The target is a DNA-binding protein from Nitrospirota, with the sequence: MVETIENKQDREAMAVEEMKRASDELRSARVLYDNKLYFKSASSAYYAVYHSAKALLLLKGIAPKSHEGVERMFALHYIRSGEIEIQIGKTIGKLMKMREEADYYPEVPFEKNETLSAIKMATAFVRTARERIKEKNFT

The starting binder is a nanobody (VHH), with the sequence: QVQLVESGGGLVQSGDSLRLSCTASGRIDDFLYIGWYRQAPGKRRELVADIWFGDDAYYADSVKGRFTISRDNTKDTVYLQMNSLKPEDTAVYYCNAFDVLLISDYWGKGTQVTVSS

The predicted pose of the binder on its target:
Amino acid sequence: MVETIENKQDREAMAVEEMKRASDELRSARVLYDNKLYFKSASSAYYAVYHSAKALLLLKGIAPKSHEGVERMFALHYIRSGEIEIQIGKTIGKLMKMREEADYYPEVPFEKNETLSAIKMATAFVRTARERIKEKNFT
Amino acid sequence: QVQLVESGGGLVQSGDSLRLSCTASGRIDDFLYIGWYRQAPGKRRELVADIWFGDDAYYADSVKGRFTISRDNTKDTVYLQMNSLKPEDTAVYYCNAFDVLLISDYWGKGTQVTVSS
């Protein structure tokens, strides 16, 4: 379910790659939004959050293998500790639900405003994750 | 490295208008949003307005109906039109943008707006 990553340089390299994936997902969410593909746009917004949450967990040597594992471990290690504001931390759960709806029920419409809200929440989360990684001053 | 330069601040009387400009050294179309924050003495910096891709704008309740944010991608500039100014609008106004490719927040140095009675 959850692996630990012992080597510090490996943790940092993996976190950098996860943040690159998060950036790519935000870009995808914008492109999909601009093309009115709101289901897939909201799903990409979730994956941006997912990857940036994984990056933060990697800084603590934690590598969950499932979406539910990421949500649980992030709540335990970042939200309950008070390291990340509760409203930012709630983003994972909110967008995970939206991702499930977008992936399992593609015929259920996502509206423009809901999708933009998802992108805004994801942007705030990714920004917060990047700031914390920069504060760690890793090598 | 993107730089944001604000202009258009000044001293005006209650009821007057001002137009702030924020010019970026790079393409503003690369940002998910550009916006304005303000900070009055002794207060926390607060979001005033921002504009997202697709020209979606948000306004703080205290400025709705009086302020308008817009952008001109050809000049890489975002504008804040401030009408019906009140003394409580007195603050340093900061331009802010988020570059998704670099995952970086950029801030201008600020421009002072002072509204006298």

The site is a helical surface formed by two stretches of the target, M19 to D34 and L116 to R130. Nonpolar side chains such as M19, L26, L116, I119 and V126 lie among the positively charged R27, R30, K120, R127 and R130. All three of the nanobody's binding loops, CDR1, CDR2 and CDR3, reach it.

All structures and outcomes here are computed predictions, and none comes from an experiment. Numbering runs sequentially along each chain and follows no antibody scheme. Changes are always in the binder, and each candidate is built from and compared with the best design so far, called the reference.

## Candidate 1: L102->T

L102 in CDR3 only grazes target R130. With L102->T, predicted affinity is essentially unchanged, and the starting design remains the reference. Threonine brushes the same arginine, suggesting that neither side chain contributes much here.

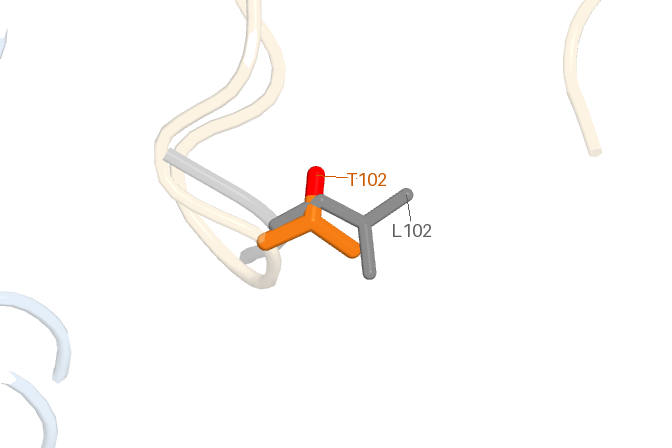
The L102->T change, with the old side chain gray and the new one orange; target residues, blue in these close-ups, are too distant to appear. In every panel, a dashed line is a polar contact in that particular model; the discussion ignores those that don't recur across predictions.

## Candidate 2: F53->M, L102->G

F53 in CDR2 rests against target R30, Y33, L116 and I119, while L102 lies at the fringe near target R130. The candidate scores far below the reference. It has no reliably modelled pose, so its contacts are unknown. Losing the aromatic ring is a plausible cause, though glycine may also loosen CDR3.

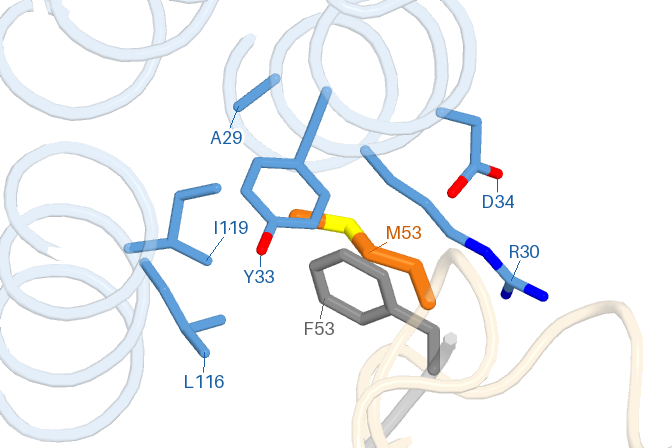
F53->M beside target R30, Y33, L116 and I119.

## Candidate 3: Y33->E, V100->W, L101->D

The binder's own Y33, in CDR1, touches target T123 and hydrogen-bonds to R127. In CDR3, V100 lies against target L26 and R27 and bonds through its backbone to S23, while L101 skims target S23 and R27. Predicted affinity decreases.

E33 now forms a salt bridge with target R30, W100 meets target L26 and R30, and the D101 backbone bonds to target R27. CDR2 gains polar contacts, but binder D29 and L32 lose their hold on R30, and position 100 loses its bond to S23. The bulky tryptophan may help force this rearrangement.

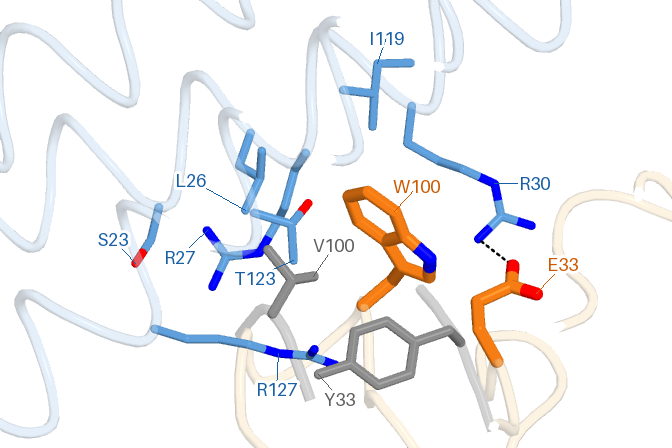
V100->W and Y33->E among target S23, L26, R27, R30, T123 and R127.

## Candidate 4: F53->L, L102->M, D105->S

F53 occupies the patch around target Y33 and I119, L102 grazes target R130, and D105 in CDR3 pairs with target R127 near the like-charged E131. This combination underperforms the reference in silico by a wide margin, and no dependable pose emerges. Leucine may be a poor substitute for a flat ring, but removing the charge at 105 could also matter.

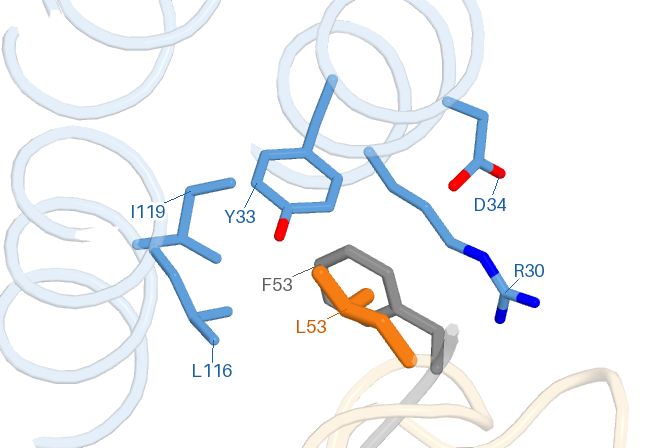
F53->L, laid onto the reference pose, with target R30, Y33, L116 and I119.

## Candidate 5: V100->A

V100 contacts target L26 and R27, with a backbone hydrogen bond to S23. On trimming it to alanine, predicted affinity increases, and this candidate becomes the reference.

A100 gives up R27 but keeps the other two contacts, and neighbouring binder L101 gains its own backbone bond to target S23. The smaller side chain probably lets the loop settle against the helix. A change can thus act through the backbone next door.

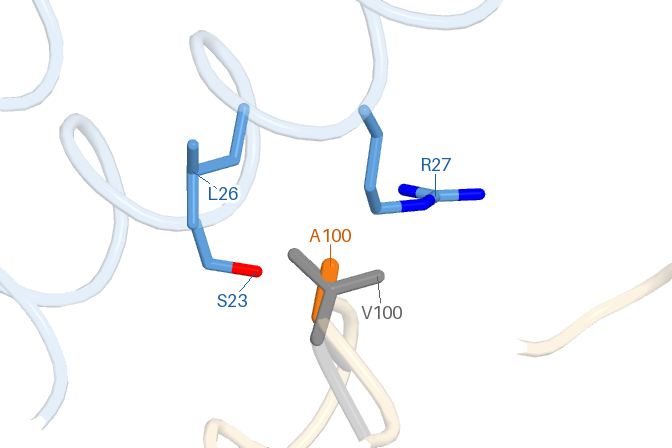
V100->A next to target S23, L26 and R27.

## Candidate 6: F53->E, D56->V

Both CDR2 residues touch target L116; F53 also covers target R30, Y33 and I119, and D56 forms a salt bridge with target K120. The pair is far inferior by the score, and the binder cannot be placed with confidence. Putting a charge on a largely nonpolar patch and removing a salt bridge could each be costly.

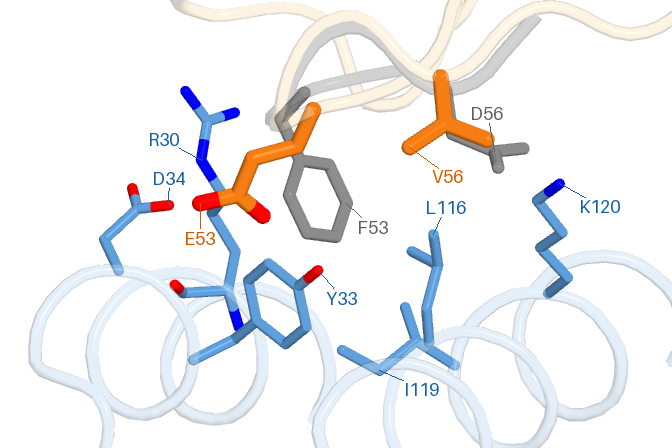
F53->E and D56->V, laid onto the reference pose, near target Y33, L116, I119 and K120.

## Candidate 7: D29->S, L32->M, I103->L

In CDR1, D29 holds target R30 by a salt bridge and a backbone bond, and L32 leans on the same arginine. I103 in CDR3 sits against target M19, S23, V126 and R130. The candidate scores above the reference, and all three changes carry forward.

S29 keeps the backbone bond without the salt bridge, M32 reaches target L26 as well as R30, and L103 retains isoleucine's partners. A better nonpolar fit may explain the gain, but no single change can be credited.

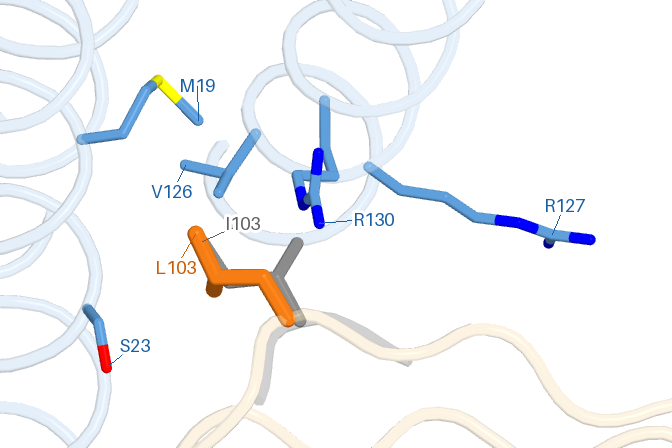
I103->L against target M19, S23, V126 and R130.

## Candidate 8: S29->E, M32->W, F53->N

All three original residues contact target R30, with M32 extending to target L26 and F53 to target Y33, L116 and I119. Predicted affinity decreases sharply, leaving no trustworthy pose to inspect. Small, polar asparagine probably cannot replace the phenyl ring, and tryptophan may crowd CDR1.

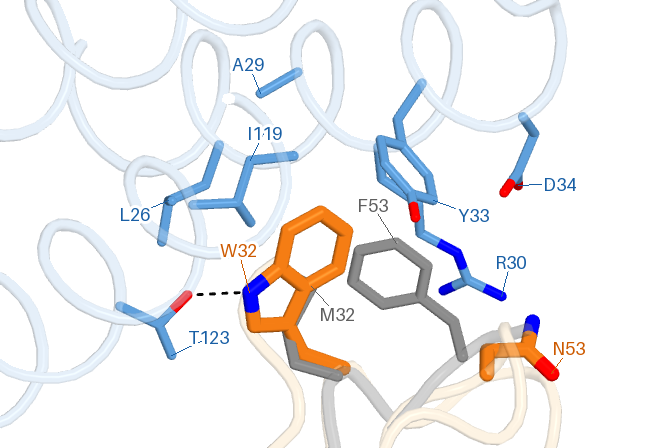
M32->W and F53->N with target L26, R30, Y33, I119 and T123.

## Candidate 9: S104->E

S104 in CDR3 has no lasting contact with the target. The glutamate version scores about level with the reference and is not kept.

E104 nevertheless forms salt bridges with target R130 and K134, and the binder's L103 backbone gains a bond to R130. Charged groups give up favorable interactions with water when they pair, which may cancel the benefit.

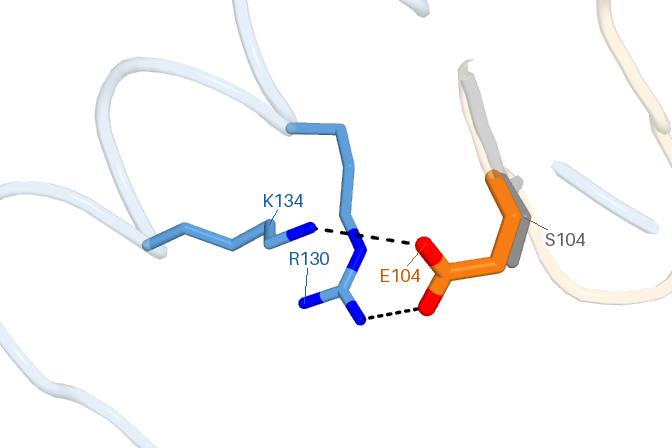
S104->E with target R130 and K134.

## Candidate 10: W52->Y, D55->G, L101->D

In CDR2, W52 lies on target K120 and T123, while D55 has no regular partner. L101 rests on target R27 and bonds through its backbone to S23. In silico, the candidate underperforms the reference.

D101 keeps that bond and forms a salt bridge with R27, and F53 adds target D34. However, Y52 loses target T123, D56 loses its bridge to target K120, and L103 leaves target V126. These scattered losses appear to outweigh the gains.

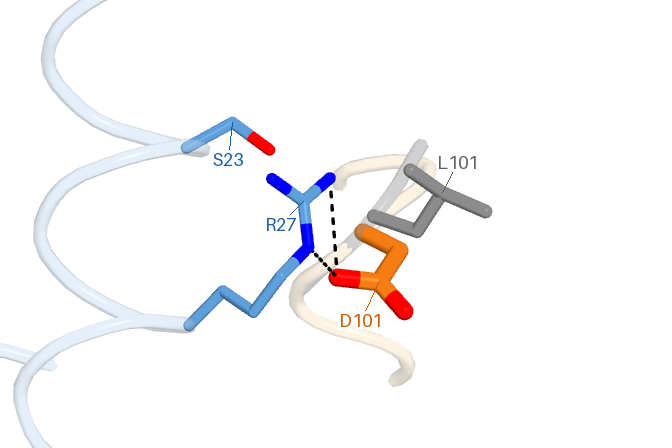
L101->D beside target S23 and R27.

## Candidate 11: Y33->R, A100->T, L103->S

Binder Y33 meets target T123 and R127, A100 meets target S23 and L26, and L103 covers the patch around target M19 and V126. The result scores well below the reference.

R33 puts a positive charge near target R127, T100 moves to target R27 and R30, and S103 loses M19 and V126. New hydrogen bonds form, but the backbone bonds from binder 100 and 101 to S23 disappear. Repulsion and a poorly seated CDR3 are both likely contributors.

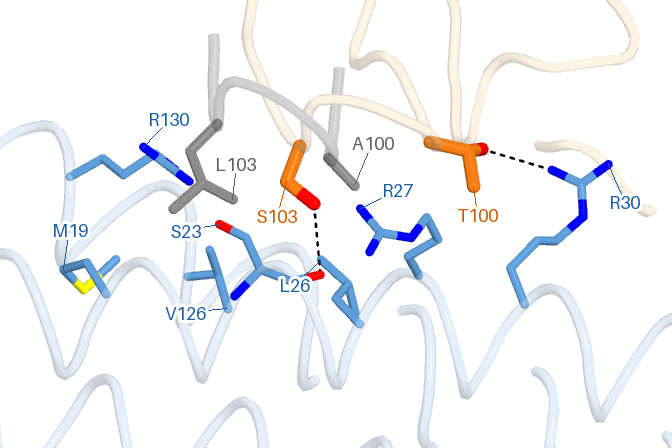
L103->S and A100->T among target M19, S23, L26, R27, R30, V126 and R130.

## Candidate 12: Y33->V, Y58->D

Binder Y33 touches target T123 and hydrogen-bonds to R127, whereas Y58 in CDR2 makes no consistent contact. This candidate outperforms the reference in silico and replaces it.

V33 hardly reaches R127, but binder N96 now hydrogen-bonds to that arginine. D58 joins binder D56 in pairing with target K120. The gain could come from the added salt bridge, the rearrangement around R127, or both.

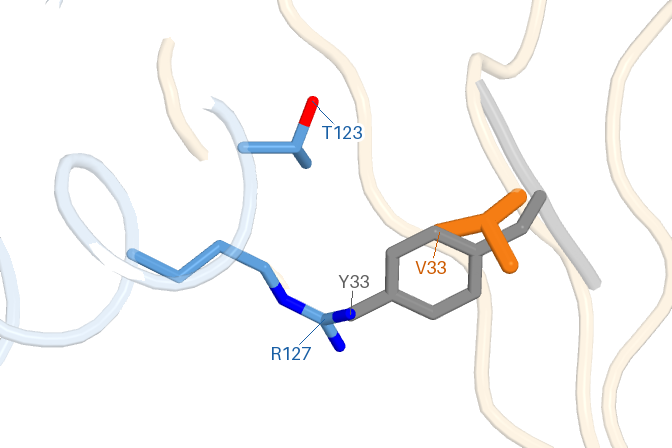
Y33->V near target T123 and R127.

## Candidate 13: S29->Y, F53->Y, L103->A

S29 bonds through its backbone to target R30. F53 contacts target R30, Y33, L116 and I119, and L103 contacts target M19, S23, V126 and R130. There is a large decrease in predicted affinity.

Y29 preserves the backbone bond. Y53 stays on R30 and hydrogen-bonds to target D34, but leaves its other partners, while A103 makes only a backbone bond to R130. Uncovering both nonpolar patches probably costs much more than the new bonds return.

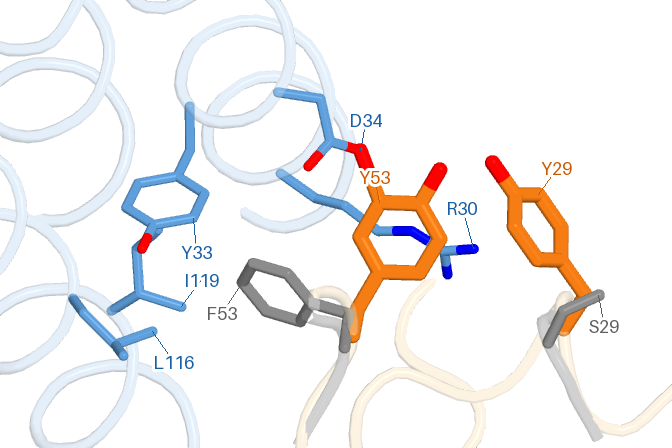
F53->Y and S29->Y with target R30, Y33, D34, L116 and I119.

## Candidate 14: F31->G, D56->E, L103->K

F31 in CDR1 makes a backbone bond to target R30, D56 engages target L116 and K120, and L103 sits by target M19 and V126. By the score, the candidate is greatly inferior.

The binder adopts a different pose: G31 has no stable contact, E56 pairs with target R30 and R130, and K103 reaches target E12 and I133. Lysine plausibly suits neither the nonpolar patch nor the adjoining R130, though the other changes may share responsibility.

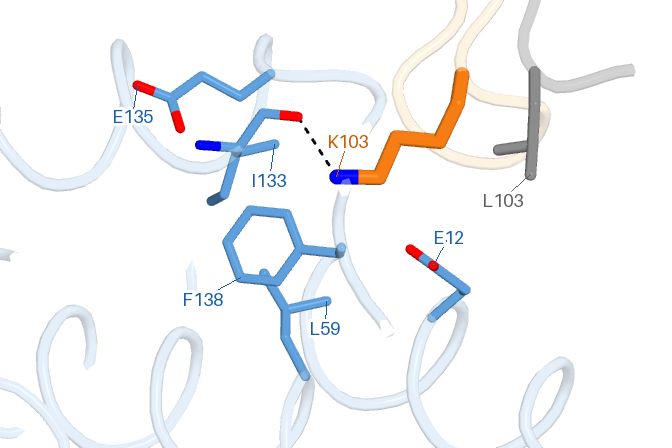
L103->K, with the reference binder laid onto the candidate's pose, near target E12, L59 and I133.

## Candidate 15: F31->Y, A100->P, L103->H

The backbones of F31 and A100 bond to target R30 and S23 respectively, and L103 lies on the target's M19 and V126 patch. Predicted affinity decreases steeply.

In a shifted pose, Y31 and P100 make no lasting contact, H103 just brushes target K134, and L101 loses its bond to S23. Proline restricts the backbone and lacks an amide hydrogen, so it may unseat the loop, while histidine is probably too polar to replace leucine.

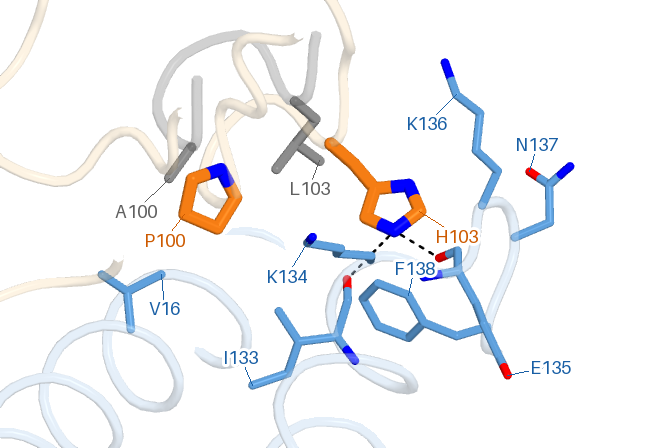
L103->H and A100->P, with the reference binder laid onto the candidate's pose, near target V16, I133 and K134.

## Candidate 16: F53->H, D105->T

F53 lies against target R30, Y33, L116 and I119, and D105 pairs with target R127. The candidate falls far below the reference in score and yields no credible pose. Histidine is aromatic but smaller and more polar than phenylalanine, so a ring alone may not suffice. Its effect cannot be separated from the loss of charge at 105.

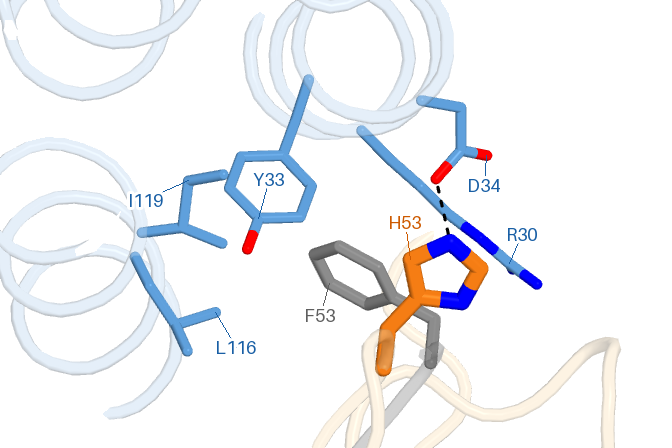
F53->H beside target R30, Y33, L116 and I119.

## Candidate 17: L103->D, D105->S

L103 touches target M19, S23, V126 and R130, and D105 forms a salt bridge with target R127. Together the changes score below the reference.

D103 pairs with R130 and hydrogen-bonds to S23 but abandons M19 and V126. S105 holds R127 by a hydrogen bond only, and binder L101 loses its bond to S23. The new charge pair seems to compensate only in part.

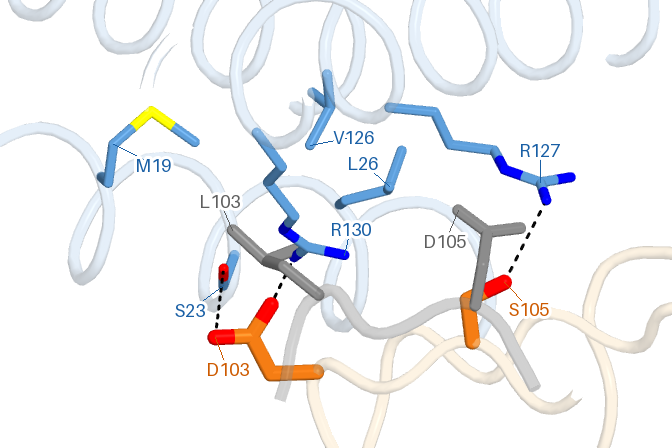
L103->D and D105->S among target M19, S23, V126, R127 and R130.

## What the predictions favor

The best design is candidate 12, which carries D29->S, L32->M, Y33->V, Y58->D, V100->A and I103->L. It scores far above the starting nanobody, and its interface is modelled with confidence.

Its sequence is: QVQLVESGGGLVQSGDSLRLSCTASGRISDFMVIGWYRQAPGKRRELVADIWFGDDADYADSVKGRFTISRDNTKDTVYLQMNSLKPEDTAVYYCNAFDALLLSDYWGKGTQVTVSS

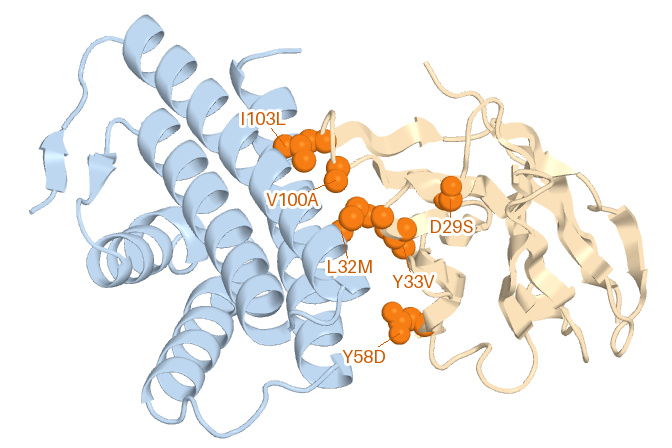
The whole final complex, with the target pale blue, the binder pale orange and the side chains that differ from the start as orange spheres.

The predictions favor two nonpolar anchors: phenylalanine at binder 53 against target Y33, L116 and I119, and leucine or isoleucine at binder 103 against target M19 and V126. Every candidate with another residue at either position scores lower, although each also carries other changes. Binder W52 and F98 add packing around target T123.

At binder 100, the predictions prefer a small side chain. Alanine is the only improvement isolated by a single change, and with it the backbones of both 100 and 101 bond to target S23. CDR1 likewise holds target R30 through the backbones of 29 and 31.

The target's positive charges are met by acidic or polar partners, with binder D56 and D58 at K120, and binder D105 and N96 at R127. An extra salt bridge does not guarantee higher predicted affinity, as S104->E shows. The results argue against bulk or proline at binder 100, positive charge beside target R127 or R130, and above all against trading the nonpolar contacts of either anchor for polar ones.